# Tuning a Helical Minibinder Against a Dephospho-CoA Kinase Domain-Containing Protein

The target was a dephospho-CoA kinase/protein folding accessory domain-containing protein from Stappiaceae, possibly just one domain of it.

Target sequence: MAIKLFSHDPDWIKQAELLIFDLSRLLGDKASRIDHVGSTAVPGLSAKPKLHIDITLRPDIEPVSLCPPFYLFGYANPGIVRREGEIQLTRPAGRRMFPYLPCGRPTLMAHRLCLCRSGRTASRHRRNFRDALRSDPVTAANYQQLKQELVARFGPAEDWERYNSGKTSFITNVLSQLRT

Starting binder, a 69-residue miniprotein: MEEDTEEELEKSFEIFDEIEEIMEKILKEGKLSIDEIMKIASEIFESSKPKKLVEFYEKVKEILKSFLK

Predicted starting complex, target first:
């Protein structure tokens, strides 16, 4: 899988809104909130064309308990262990969105769901970082430049680990400057 | 669950397409709610503990199909 950034497409936010609406119908009160996070959630910010959606569950629901229903909806678990017991589920591009798509089930772009426990730090940090980039175009431009440099440096070897870890210092610094 | 082979992934996609058609019909006919379908999926997974996705989908298809007769 190539490490490549694309210019932000406004349709990414529209697709995320459609997905979140359908997930809300599907989950009902099992989800306390569902959030579009990551670079695709920031207008104008170049990104890999893969949506990142955080589903925050009620405290009485264990994230793992929702894996079988999501397998039924075409999601797979990539086997990656995440902070705070979060479960990631992925869906490739081009597959139909059963059965909650109103317009005859158009395909959606590739996306990742993160099933999150209530009140946890990792999901809050993702929202706060998104909001910081949305509200500060200079910071968003600096982040985009960093990502472009990481792609140039680590993209040819497809070094996803170094690409992803190369963002950590920037993200931590932005978050440390926020009043929470 | 165990990693699927290429053949198993292809079969999973075929069964998943069939499951989608079955679920559409169930929902349209009001035989089950989406919540009930989700509960059934969880119960199948817990009771059968499938090792592969294709195995899970085969069981789900069998059970859901019984609601349509």
């Amino acid at each position: 899988m190539a490490i490549k950034l694309f210019s932000h497409d406004p349709d990414w936010i529209k697709q995320a809104e459609l997905l979140i609406f359908d997930l809300s119908r599907l989950l009902g009160d099992k989800a306390s909130r569902i959030d579009h996070v990551g670079s695709t959630a920031v207008p104008g910010l170049s990104a890999k064309p893969k949506l990142h959606i955080d589903i925050t569950l009620r405290p009485d629901i264990e994230p793992v308990s929702l894996c079988p229903p999501f397998y039924l909806f075409g999601y797979a678990n990539p086997g990656i262990v995440r902070r705070e017991g979060e479960i990631q589920l992925t869906r490739p591009a081009g597959r139909r969105m059963f059965p909650y798509l109103p317009c005859g089930r158009p395909t959606l772009m590739a996306h990742r769901l993160c099933l999150c426990r209530s009140g946890r730090t990792a999901s809050r940090h993702r929202r706060n970082f998104r909001d910081a980039l949305r509200s500060d175009p200079v910071t968003a431009a600096n982040y985009q430049q960093l990502k472009q440099e990481l792609v140039a440096r680590f993209g040819p070897a497809e070094d996803w680990e170094r690409y992803n870890s190369g963002k950590t210092s920037f993200i931590t610094n932005v978050l440390s400057q926020l009043r929470t | 669950m165990e990693e699927d082979t290429e053949e198993e992934l292809e079969k999973s996609f075929e069964i998943f397409d069939e499951i989608e058609e079955i679920m559409e019909k169930i929902l349209k006919e009001g035989k089950l709610s989406i919540d009930e379908i989700m509960k059934i999926a969880s119960e199948i997974f817990e009771s059968s503990k499938p090792k592969k996705l294709v195995e899970f989908y085969e069981k789900v298809k069998e059970i859901l199909k019984s609601f349509l007769k």

The target's site combined a largely hydrophobic helical patch (L26, P68, P69, Y71, L72, F73) with loops carrying G74 to A76 and R95 to Y100. Binder helix 1 lay mainly along the loops, while helices 2 and 3 covered the patch.

All structures and outcomes here were predicted by computer, and none was checked by experiment. Each step mutated the working design, meaning the best binder so far, and was compared with it.

## Step 1: S42E/F56I

Binder S42, in helix 2, grazed the target's S65, P68 and P69, while F56, in helix 3, packed against its P68 and Y71. The double mutant was expected to be a weaker binder and was set aside. It could not be placed reliably on the target. Either a charge beside the prolines or the loss of an aromatic ring could have been responsible.

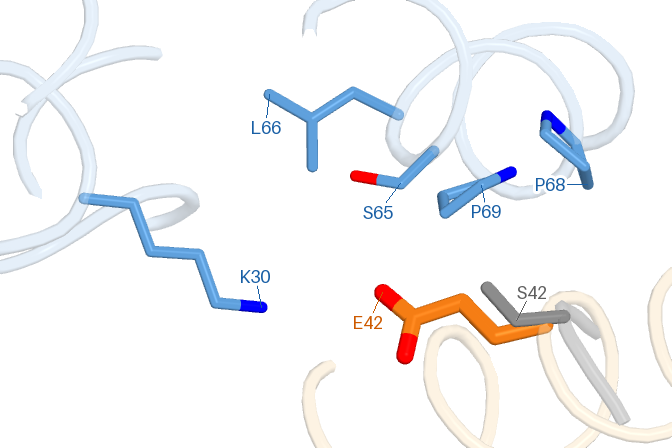
S42E near target S65, P68 and P69, with the old side chain gray, the new one orange and target residues blue. These views use one predicted model apiece and draw its polar contacts as dashes; a bond that most other predictions lack is treated as absent in the text.

## Step 2: F45Y

In helix 2, F45 also rested on the target's P68 and Y71. Predicted binding was essentially unchanged, so phenylalanine stayed. Tyrosine kept both contacts, and its hydroxyl apparently added little.

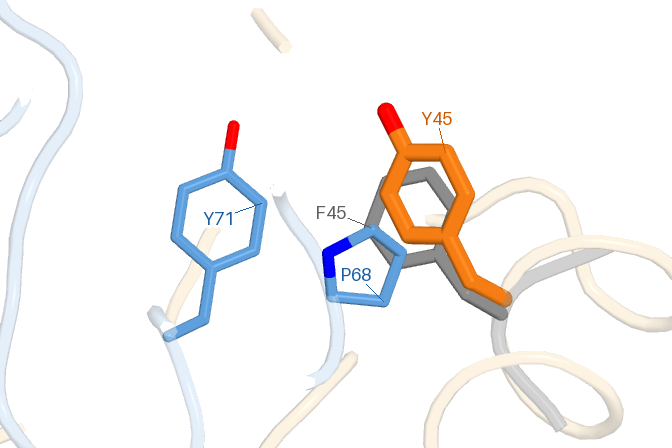
F45Y beside target P68 and Y71.

## Step 3: L27Y/F45M

This step paired another replacement of F45 with one at L27, which touched the target's F98 from helix 1. The pair made little difference to predicted binding and was dropped. Y27 met target Y100 instead, while M45 retained P68 and Y71, suggesting that a flexible hydrophobic chain could stand in for that ring.

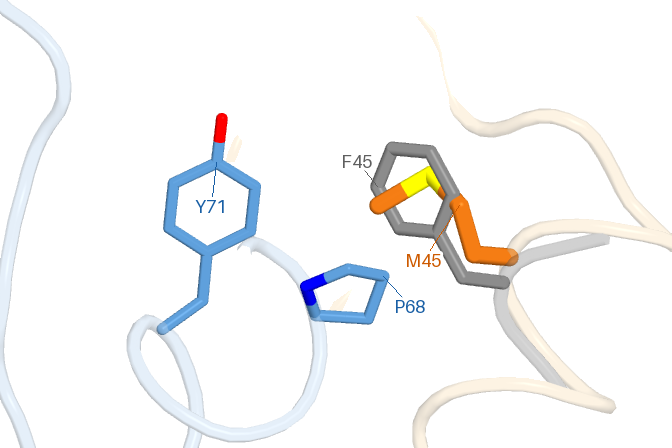
F45M beside target P68 and Y71.

## Step 4: I34D

I34, in helix 2, leaned on the target's F73. Predicted binding was reduced, and isoleucine was retained. Aspartate touched target Y100 instead, and binder F16 lost its contact with target R95. A carboxylate was probably costly to shield from water beside this hydrophobic surface.

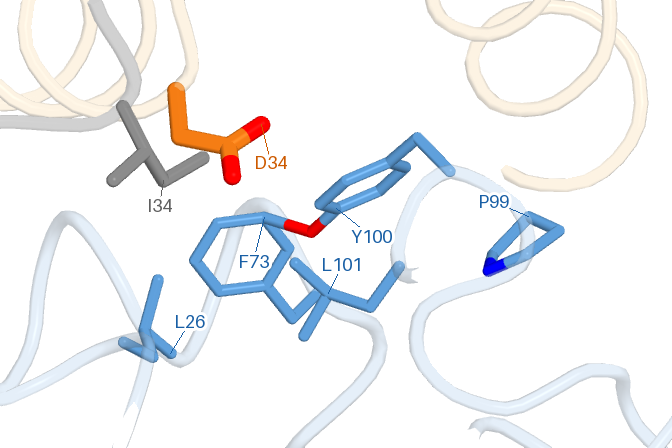
I34D among target L26, F73, P99 and Y100.

## Step 5: F56A

This time the binder ring lying against target P68 and Y71 was mutated alone. The variant was predicted to bind far more weakly and was discarded. No dependable bound arrangement emerged. Alanine's methyl group presumably left empty the space that the ring had filled.

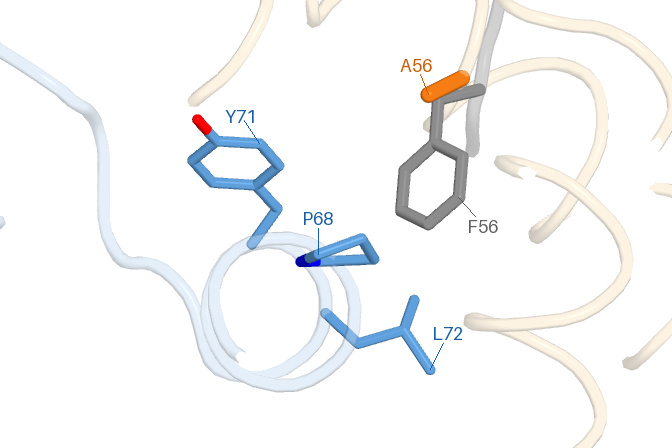
F56A near target P68, Y71 and L72.

## Step 6: M1L/M23V

The binder's N-terminal M1 touched target Y71, and M23, in helix 1, reached target L72 and F98. With predicted binding about the same, neither mutation was kept. L1 still met Y71, but the shorter V23 made no persistent target contact, hinting that methionine's reach was dispensable.

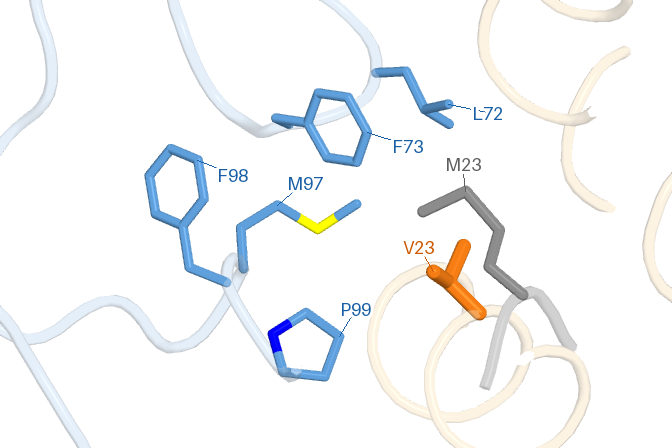
M23V near target L72, F73 and F98.

## Step 7: M23N

The same methionine, against target L72 and F98, now became a small polar residue. Predicted binding was effectively unchanged, and the working design stood. Asparagine kept only the F98 contact, so this position seemed not to require hydrophobicity.

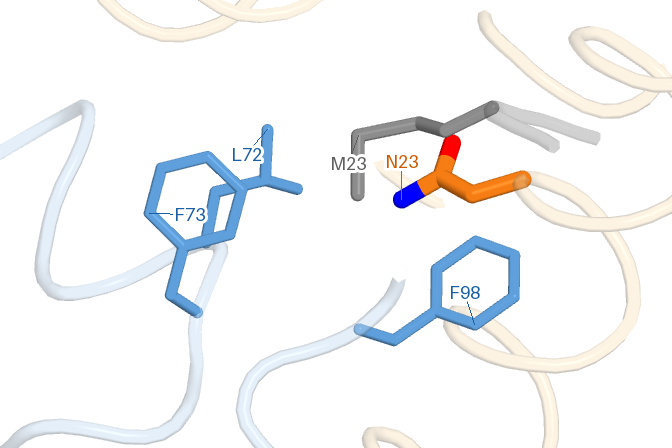
M23N near target L72, F73 and F98.

## Step 8: M23Y/L53A

Here M23 gave way to an aromatic residue, while L53, which packed on target Y71 from helix 3, was shortened. Predicted binding was much weaker, and the pair was rejected. The complex could not be modelled with confidence. Crowding at 23, lost packing at 53, or both might explain this.

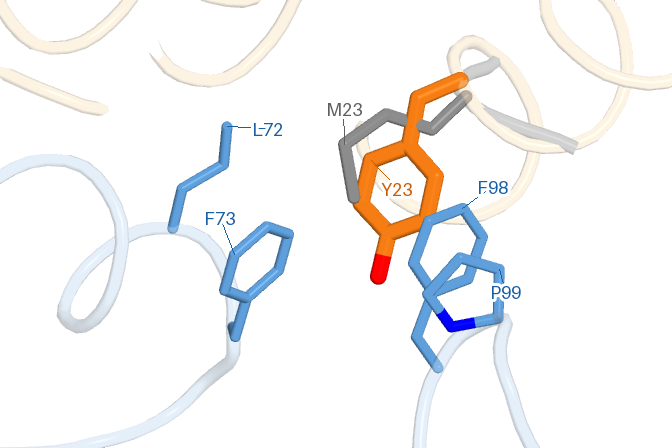
M23Y, with the variant superimposed on the earlier design's pose, near target L72, F73, F98 and P99.

## Step 9: D35E

D35, in helix 2, had no lasting contact with the target. The mutation left predicted binding about where it was and was not adopted. Glutamate made no lasting contact either, so the extra length apparently offered nothing.

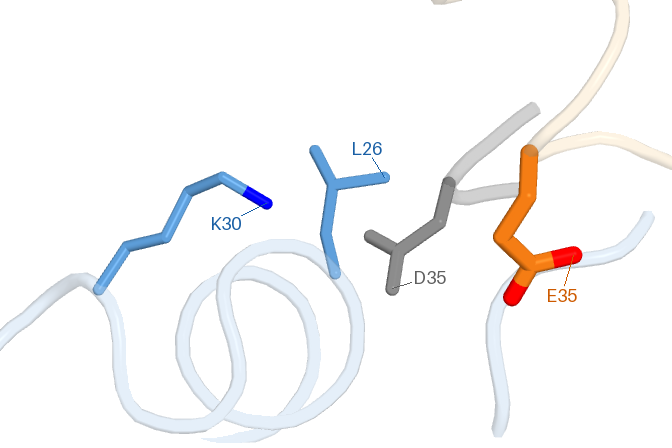
D35E with target L26 and K30.

## Step 10: L27W/I34L

Binder L27 and I34 touched the target's F98 and F73, respectively. This variant was predicted to bind about as tightly as the working design, which remained in place. W27 found no consistent partner, L34 met target L26 and F73, and binder F16 lost target R95. Since that last contact also vanished in step 4, its loss alone seemed unlikely to explain the earlier result.

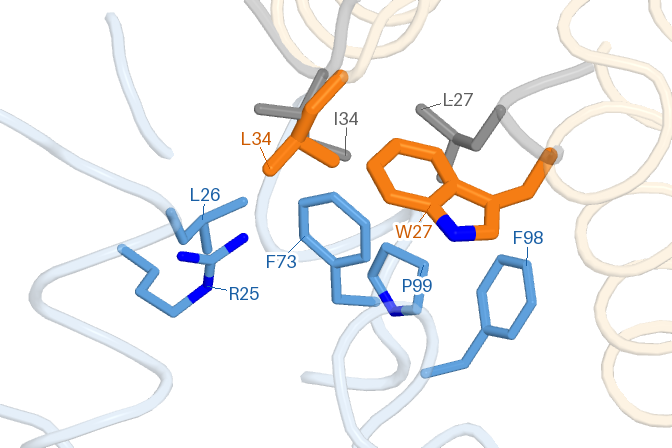
I34L and L27W near target L26, F73, F98 and P99.

## Step 11: E20F

E20, in helix 1, formed a salt bridge with the target's R96 and packed against its F98. The mutant was predicted to bind more tightly and became the working design. Phenylalanine gave up the salt bridge but lay against target R96, F98 and P99. Exposed ion pairs compete with water, so a ring covering more of this loop was plausibly worth more.

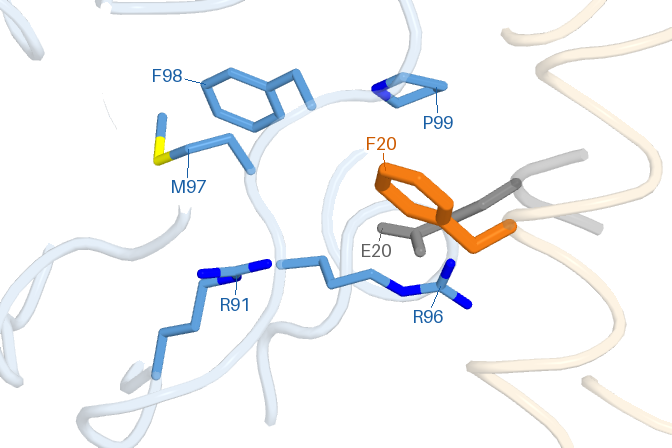
E20F against target R96, F98 and P99.

## Step 12: F20H/I37L

The new F20 covered target R96, F98 and P99, whereas I37, in helix 2, only brushed target L72. Predicted binding was improved, and both mutations were carried forward. H20 packed on R96 and F98, and L37 brushed L72 and F98. Binder E24 gained a salt bridge to target R96, while I34 lost target F73. Combining a ring with a restored ion pair may have helped, though neither mutation could be credited separately.

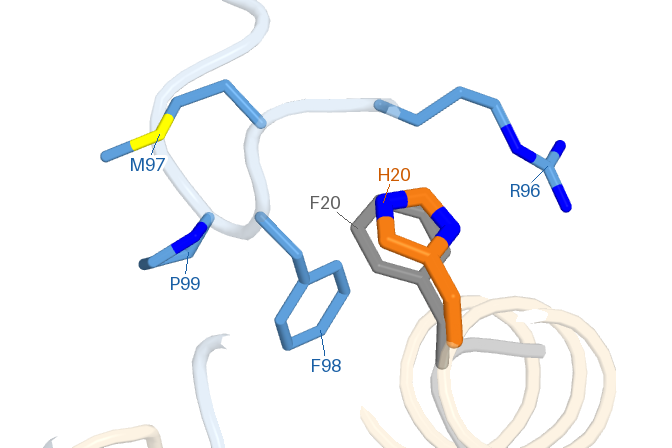
F20H beside target R96, M97, F98 and P99.

## Step 13: M38L

From helix 2, M38 nestled among the target's L26, P69 and F73. The leucine variant was expected to be a much weaker binder, so methionine stayed. Leucine touched the same residues, leaving the result unexplained by contacts. Its branched shape perhaps fitted less well than methionine's flexible chain.

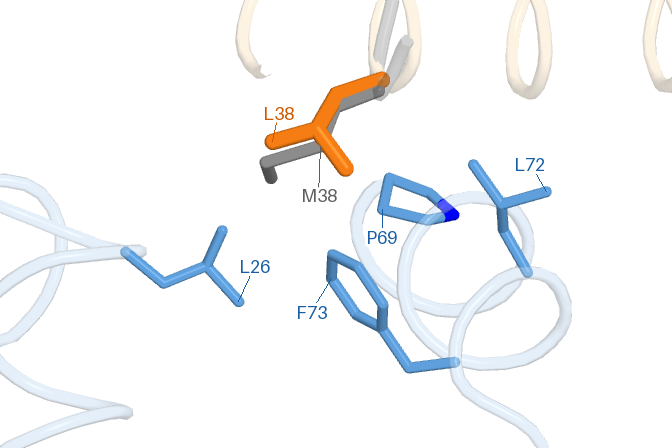
M38L among target L26, P69, L72 and F73.

## Step 14: Y57R

Y57, in helix 3, packed against the target's Y71 and hydrogen-bonded to its backbone. Predicted binding was stronger, and R57 joined the working design. Arginine hydrogen-bonded to the backbone of both Y71 and Y75 and packed on target G74. Binder F16, D17 and M23 also gained contacts with target L72, R95 and F73, respectively. Arginine's long reach and multiple donors probably suited the exposed backbone carbonyls.

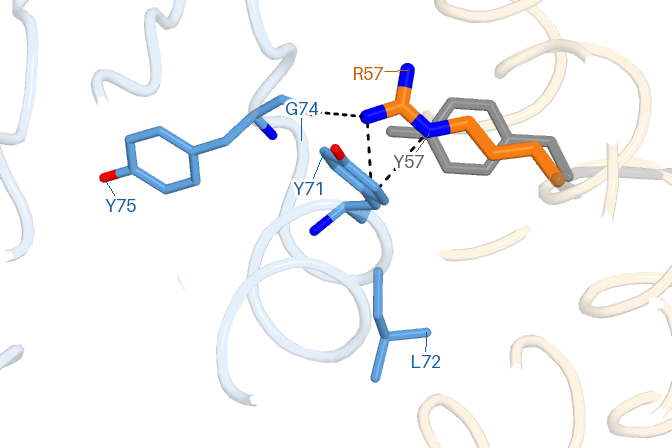
Y57R beside target Y71, G74 and Y75.

## Step 15: F56L

Binder F56 still spanned target P68 and Y71. Predicted binding was sharply reduced, and the mutation was discarded. Leucine kept Y71 but lost P68, and binder D17 lost target R95. Together with the alanine result, this suggested that the spot needed a broad ring, and that hydrophobicity alone was insufficient.

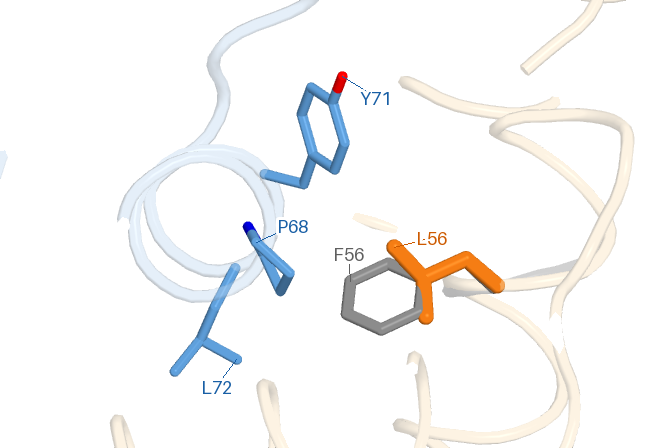
F56L near target P68, Y71 and L72.

## Step 16: L53P

Binder L53 now touched the target's A76 as well as Y71. The variant was predicted to bind much more weakly and was not kept. Proline made no stable target contact, and binder D17, E24 and L27 lost target R95, R96 and P99, respectively. Besides removing packing, proline may have distorted helix 3 and shifted the whole binder.

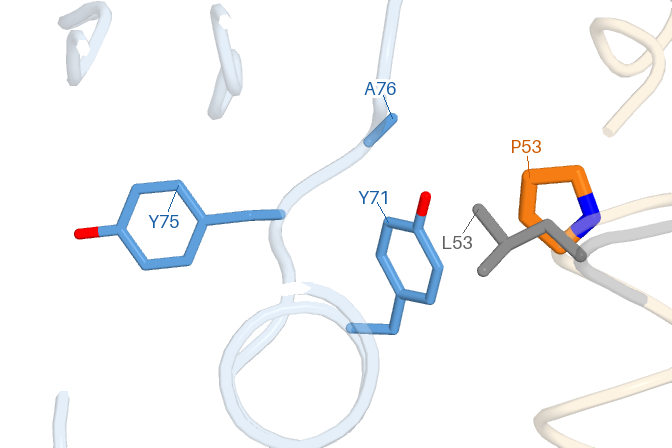
L53P near target Y71, Y75 and A76.

## Step 17: M23R

By now, binder M23 lay against target L72, F73 and P99. Predicted binding was far weaker, so methionine was retained. Arginine packed on F73 and hydrogen-bonded to the backbone of target L72 and M97. However, binder H20 moved toward target R95, losing its packing on R96 and P99 and its own hydrogen bond to the M97 backbone. Binder I34 picked up target R25 and F98. Given that valine and asparagine were tolerated earlier, a long charged chain probably disrupted its neighbors.

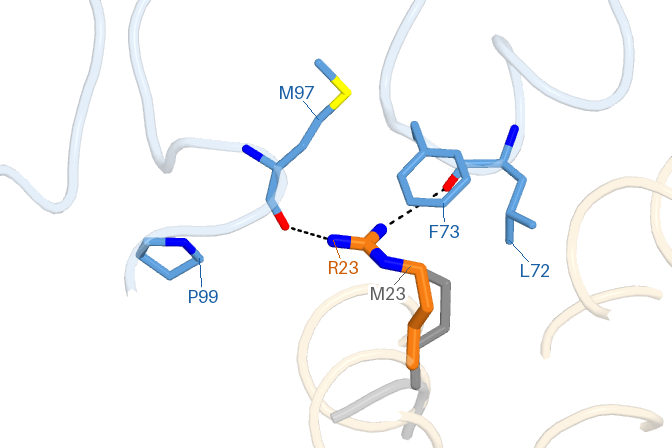
M23R among target L72, F73, M97 and P99.

## The resulting design

The best design came from step 14 and carried E20H/I37L/Y57R. It was expected to be a much stronger binder than the starting protein, and its interface was modelled with confidence.

Final sequence: MEEDTEEELEKSFEIFDEIHEIMEKILKEGKLSIDELMKIASEIFESSKPKKLVEFREKVKEILKSFLK

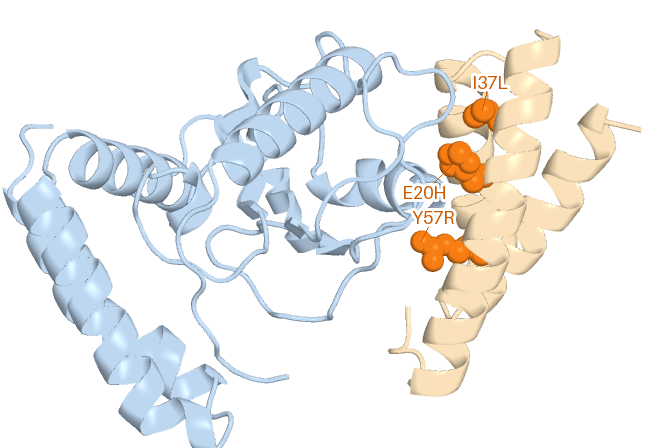
The whole final complex, with the target pale blue, the binder pale orange and side chains differing from the start as orange spheres.

## What the target wanted

On the target's helical patch, the predictions favored closely fitted hydrophobic side chains: phenylalanine at binder position 56, methionine at 38 and probably leucine at 53. Position 45 accepted other large, mostly nonpolar residues, and 34 did best staying hydrophobic.

Along the target's loops, they favored arginine at binder 57 to engage the backbone, and a ring at 20, best as histidine accompanied by L37. Binder D17 and E24 paired with target R95 and R96, while F13 and F16 added aromatic packing, although these four were never mutated.

The predictions argued against smaller residues at 56, leucine at 38, proline at 53, aspartate at 34, and arginine or possibly other bulky residues at 23.